Side-chain replacements in a minibinder against a phage gp6-like head-tail connector protein

The starting design was a helical minibinder of 78 residues that lay with its first two helices against the target, a phage gp6-like head-tail connector protein. All structures and binding effects described here were computed, not measured.

Target sequence: MSVTVERFKKAMNLDDVEEEDELIEGYLAAAEHSIKTAVGEDKLGNFYARKIVASLLDVAVIAVAGSYYTYRLSLSDAQAYPINLTSNAIIGQLRGLYDVFMEGEDE

Starting design: SNPRGLIAALRVLLQQARQGQLSNYFIEMLIEAIELYTEELDPRREPEDRRILRGYAARFKRALREQERRERRRRRRQ

Computed backbone of the complex, before any changes:
Amino acid sequence: MSVTVERFKKAMNLDDVEEEDELIEGYLAAAEHSIKTAVGEDKLGNFYARKIVASLLDVAVIAVAGSYYTYRLSLSDAQAYPINLTSNAIIGQLRGLYDVFMEGEDE
Amino acid sequence: SNPRGLIAALRVLLQQARQGQLSNYFIEMLIEAIELYTEELDPRREPEDRRILRGYAARFKRALREQERRERRRRRRQ
């Protein structure tokens, strides 16, 4: 998992939150699993290790895990909503990259 | 390979960055992702999309610099 609890905390401005590490690890794992399920399997380990893919994946993982973290506190706050829109758009781009990669680089 | 959805999301994210809703670190991650994605686009087939994405990268860099200035001023007052 390339997004650590420390990186997540930096991205979410959660510098003083120490008691929630195990919870955040759970959110990050769930987010990564959800995104990879939507995008596709990488049995050889060659797709998700690509720089552009890892970069987009990290952004999407933080967006999804961030929404899990934010929404556990409040379900009525629409101002956190744009993060979810971002993750769907990034997943779409990752699916496009995955399809091209599997066609051309599975030789 | 169609960045239309990504561009729409970047518009929203830029608004959030300008409103101070995104961390410096997350904005840096966005800039890197945009620049890497731009490099993947074919300059002969997709020149307009590359130009638009470079524009967003520049706007995020500006928003980051402005946010850093605001944070520096706040810390000097404390």

Helix 2 supplied most of the interface. Its Tyr25, Phe26, Met29 and Leu30 covered a target patch that included Ala11, Val59 and Ile62, while Leu36, Tyr37 and Glu40 gathered around target Ile52. Helix 1 reached target Thr86 and Gln93. Each variant was made from the current lead, the best binder up to that point, and compared with it.

The first variant had valine in place of Gln16, which grazed target Pro82, and tryptophan in place of Met29, which lay against target Asp58, Val59 and Ile62. It scored far below the starting design. No reliable pose was obtained. The bulky indole may have crowded the interface, but the two replacements were not separated.

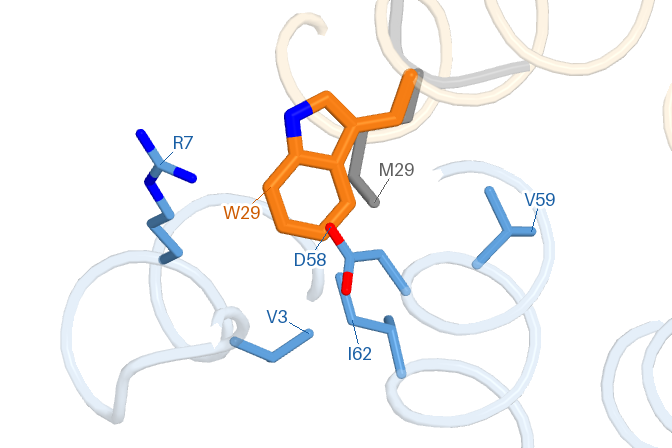
Tryptophan in place of Met29 near target Asp58, Val59 and Ile62, with the old side chain gray, the new one orange and target residues blue. In every panel, a dashed line is a polar contact in that particular model; the text counts only contacts that most of the models share.

Next came histidine in place of Leu13, which touched target Thr86, and arginine in place of Glu48, which had no lasting target contact in helix 3. Predicted affinity increased, and this variant became the current lead. His13 both packed against Thr86 and hydrogen-bonded to it, whereas Arg48 found no partner. The ring at position 13 was thus the likelier contributor, though neither replacement was tested alone.

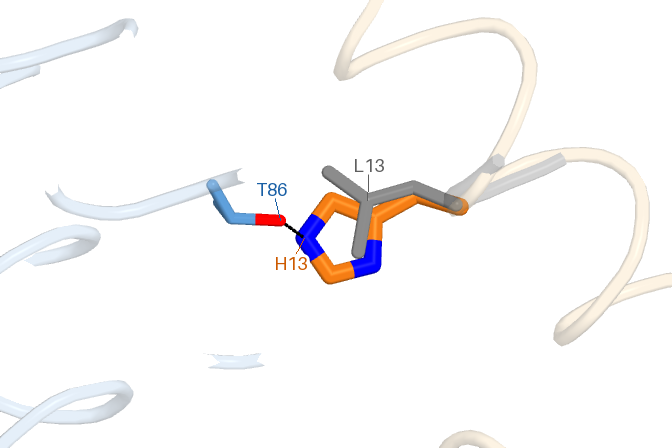
Histidine in place of Leu13, beside target Thr86.

Tyrosine was put in place of Phe26, whose ring rested on target Ala11, Val59 and Ile62. The calculation disfavored it. Tyr26 kept those partners, but binder Leu30 lost target Val59, and the backbone of binder Ala33 lost a hydrogen bond to target Ser55. Accommodating a hydroxyl on this nonpolar patch may have nudged helix 2.

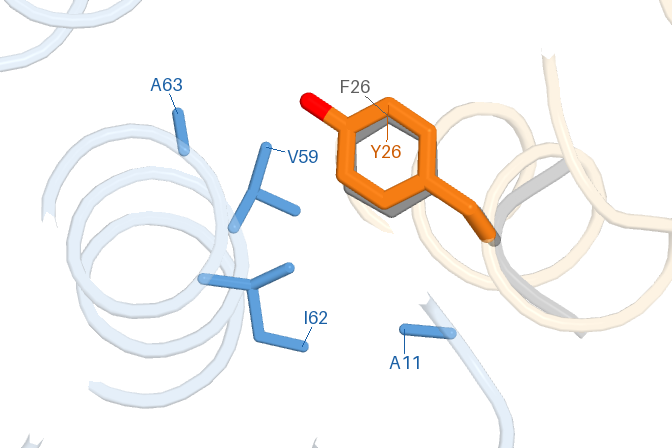
Tyrosine in place of Phe26, with target Ala11, Val59, Ile62 and Ala63.

In helix 1, isoleucine was tried in place of Ala8, which made no persistent target contact. Predicted affinity increased greatly, and the replacement joined the current lead. Ile8 reached target Ala89, and the backbones of binder Arg4, Gly5 and Leu6 gained hydrogen bonds to target Gln93, although the Ala33 bond was lost. The larger hydrophobic side chain probably helped seat the beginning of helix 1.

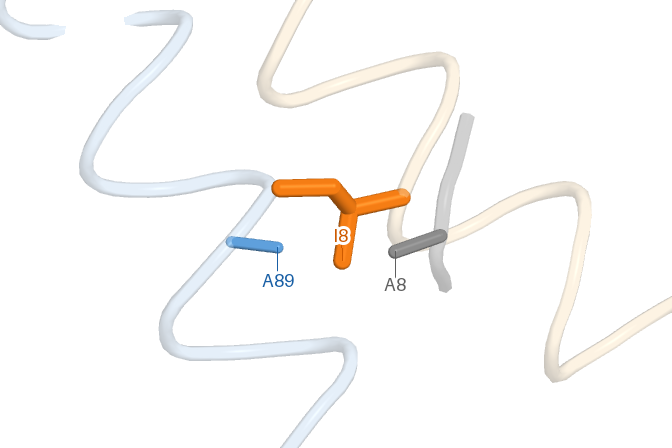
Isoleucine in place of Ala8, beside target Ala89.

Glutamate in place of Ile8, the partner of target Ala89, was combined with proline in place of Ala33, which lightly touched target Ile52, Ser55 and Leu56. The predicted effect was strongly negative. Glu8 held no steady contact, the newly gained bonds to Gln93 disappeared, and Pro33 pressed on Ser55 and Leu56. Lost nonpolar packing, distortion of helix 2 by proline, or both could have been responsible.

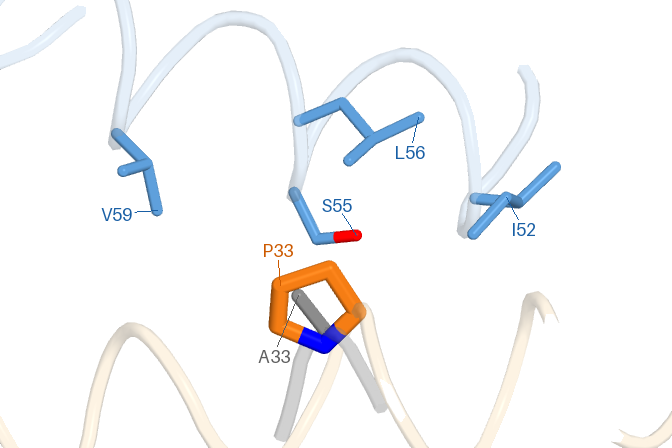
Proline in place of Ala33, with target Ile52, Ser55, Leu56 and Val59.

Another variant carried leucine in place of Gln16, at the edge of target Pro82, and isoleucine in place of Phe26, over target Ala11, Val59 and Ile62. It scored far below the current lead. The complex could not be modelled with confidence. A beta-branched residue may have substituted poorly for the flat ring, although Leu16 could also have contributed.

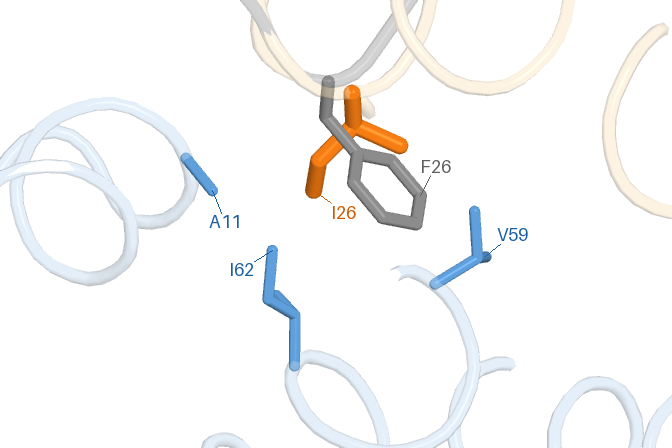
Isoleucine in place of Phe26, with target Ala11, Val59 and Ile62.

Asparagine was introduced in place of Gly5, whose backbone bonded to target Gln93. This was predicted to be very harmful. Asn5 lay on target Ala89, binder Ile8 lost that contact, and binder residues 4 to 6 released Gln93. Glycine, having no side chain, apparently allowed a close approach that asparagine prevented.

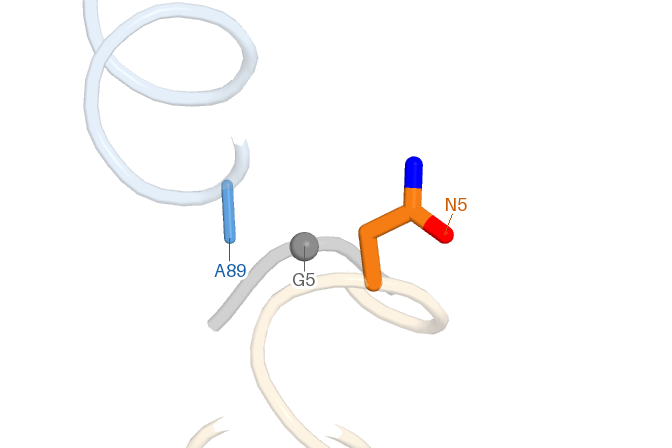
Asparagine in place of Gly5 near target Ala89, with the old binder superimposed on the new pose.

Leucines were then put in place of Arg4 and Gly5, both backbone partners of target Gln93. Predicted affinity decreased sharply. Leu4 did not engage the target, while Leu5 took over target Ala89 from binder Ile8. Binder Leu6 lost its Gln93 bond, and binder Ala9 left target Ile90. The pattern again suggested obstruction at position 5, without excluding an effect of Leu4.

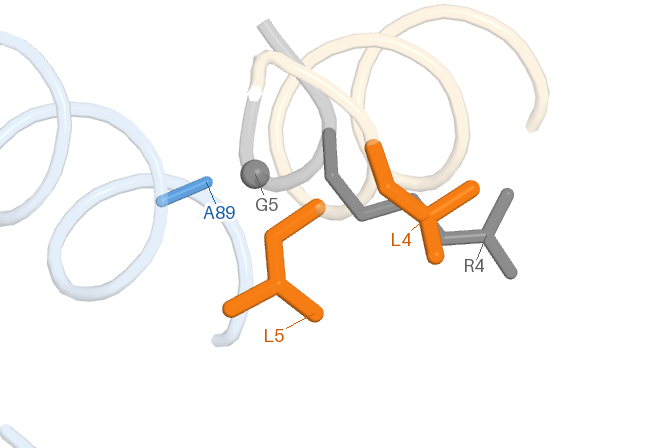
Leucines in place of Arg4 and Gly5 near target Ala89, with the old binder superimposed on the new pose.

In helix 3, glutamate was tested in place of Arg74, which had no regular target partner. The replacement was predicted to be harmless but brought no gain, and it was not kept. Glu74 also stayed unengaged, which probably explained the indifference to charge.

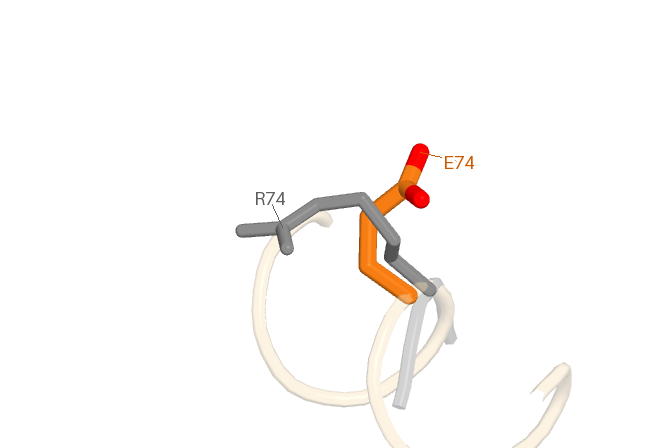
Glutamate in place of Arg74, with no target residue near enough to show.

Asparagine was tried in place of Ser23, a loop residue that touched target Ala11 and hydrogen-bonded to the target backbone at Lys10 and Ala11. The calculation strongly disfavored it. Asn23 kept the Lys10 bond but traded the Ala11 bond for one to target Asn13. Farther away, binder Ala9 gained target Leu85, and binder residues 4 to 6 lost their Gln93 bonds. The longer side chain may have shifted the whole binder.

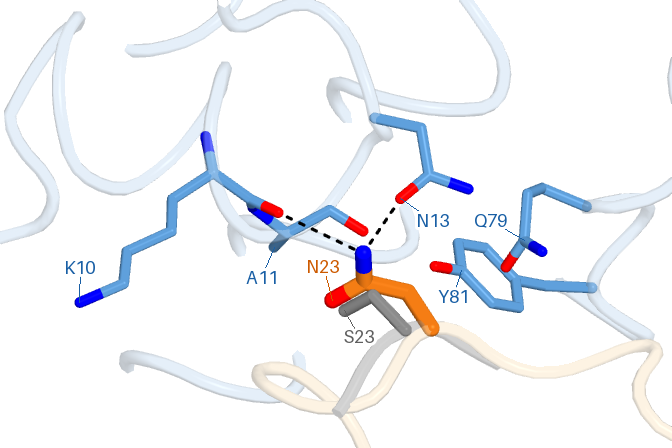
Asparagine in place of Ser23, with target Lys10, Ala11 and Asn13.

Alanine in place of Ser1, which brushed target Leu97, accompanied lysine in place of Glu40, which touched target Ile52 and formed a salt bridge with target Arg50. The pair had a large negative predicted effect. Lys40 brought a positive charge close to Arg50, Ala1 had no stable contact, and the Gln93 bonds of binder residues 4 to 6 were lost. Repulsion was a plausible cause, though it was not isolated.

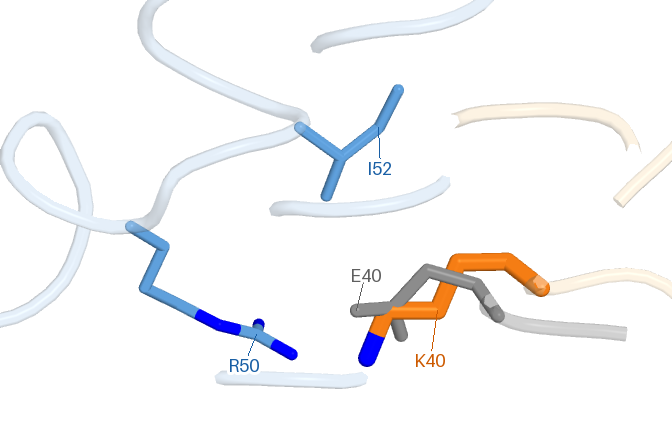
Lysine in place of Glu40, with target Arg50 and Ile52.

The next variant had asparagine in place of Leu6, which contacted target Leu56 and Gln93, and glutamine in place of Ala9, which sat against target Thr86 and Ile90. Predicted affinity decreased steeply. Asn6 scarcely reached Gln93, while Gln9 bonded to the target backbone at Leu85 and Thr86 and lay on Ala89. Binder Arg4, Gly5 and Ile8 lost their contacts. The new polar bonds seemingly could not compensate for a close nonpolar fit.

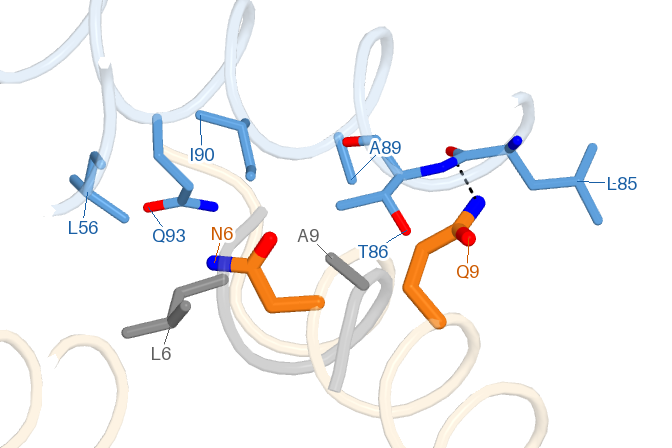
Asparagine in place of Leu6 and glutamine in place of Ala9, with target Leu56, Leu85, Thr86, Ala89, Ile90 and Gln93.

Tyrosine was put in place of Ser1, a marginal neighbor of target Leu97. The variant scored far below the current lead. Tyr1 packed against target Leu97 and Val100, and binder Ala33 regained its Ser55 bond, but binder residues 4 to 6 no longer bonded to Gln93. Fitting the ring may have pulled helix 1 out of position.

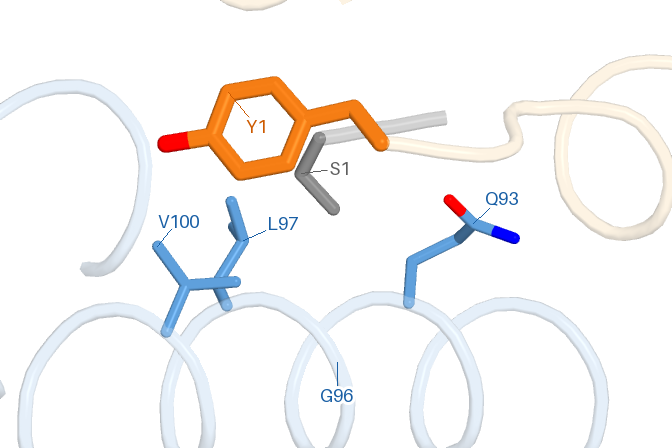
Tyrosine in place of Ser1, with target Gln93, Gly96, Leu97 and Val100.

Tyrosine was also tried in place of His13, which packed against and hydrogen-bonded to target Thr86. The predicted effect was positive, making this variant the current lead. Tyr13 retained the packing without the hydrogen bond. Aromatic surface may therefore have mattered more than that bond, although no new contact explained the gain.

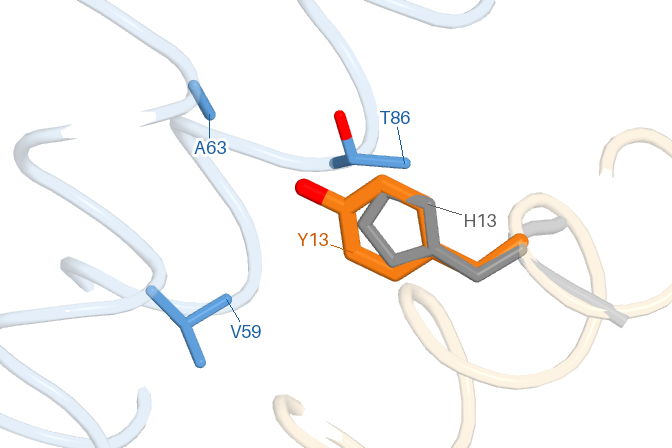
Tyrosine in place of His13, with target Val59, Ala63 and Thr86.

Methionine was tested in place of Tyr37, which touched target Ile52, Leu56, Gln93 and Leu97 and hydrogen-bonded to Gln93. The variant scored about level with the current lead and was not adopted. Met37 kept only Ile52, and a few contacts elsewhere lapsed, including the bond from binder Arg4 to Gln93. Binder Leu6 gained packing on target Leu56, perhaps offsetting some of the loss.

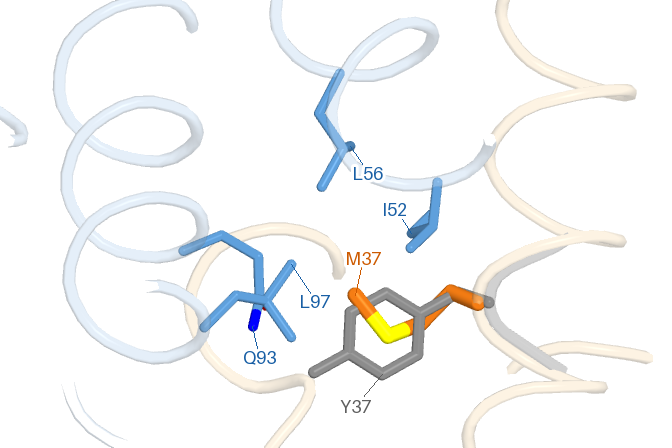
Methionine in place of Tyr37, with target Ile52, Leu56, Gln93 and Leu97.

Leucines were put in place of Tyr13, on target Thr86, and Tyr37, which spanned target Ile52, Leu56, Gln93 and Leu97. Together they were predicted to be harmful. Leu13 had no dependable contact, Leu37 touched only Gln93, and binder Asn2, Arg4 and Gly5 lost their bonds to that residue. Leucine may have lacked the reach needed at either site, or at both.

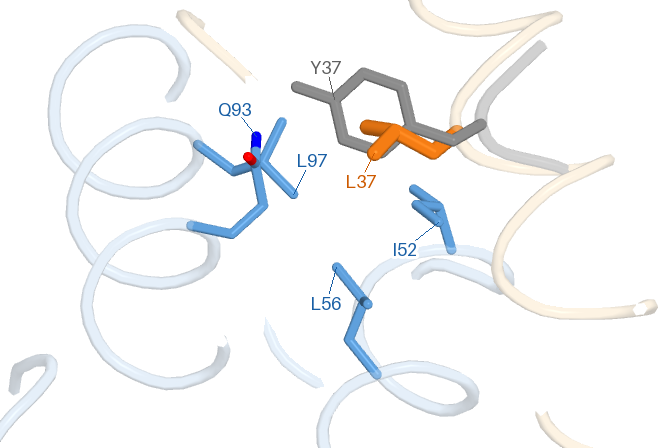
Leucine in place of Tyr37, with target Ile52, Leu56, Gln93 and Leu97.

The best design overall carried isoleucine in place of Ala8, tyrosine in place of Leu13 and arginine in place of Glu48. It scored far above the starting design, and its interface was predicted with confidence.

Final design: SNPRGLIIALRVYLQQARQGQLSNYFIEMLIEAIELYTEELDPRREPRDRRILRGYAARFKRALREQERRERRRRRRQ

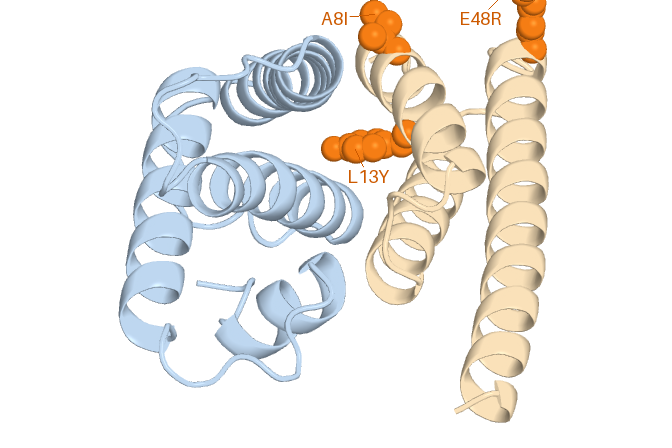
The final complex, with the target pale blue, the binder pale orange and side chains that differ from the start as orange spheres.

The predictions favored a binder whose first helix began snugly against target Gln93, with glycine at position 5, hydrophobic isoleucine at 8 on target Ala89, and an aromatic ring at 13 on target Thr86. Nonpolar Leu6 and small Ala9 were preferred to a polar pair. Elsewhere on the binder, the calculation favored short Ser23 against the target backbone and Phe26 on the nonpolar patch. Paired replacements also pointed to keeping Met29, Ala33 and an acidic residue at 40 opposite target Arg50. Binder Tyr25, Leu30 and Leu36 contributed contacts but were never varied, while position 37 tolerated methionine and position 74 a charge reversal. The predictions argued against a side chain at 5, a bulky ring at 1, a longer residue at 23 and a hydroxyl at 26, and against any new contact gained at the cost of unseating helix 1.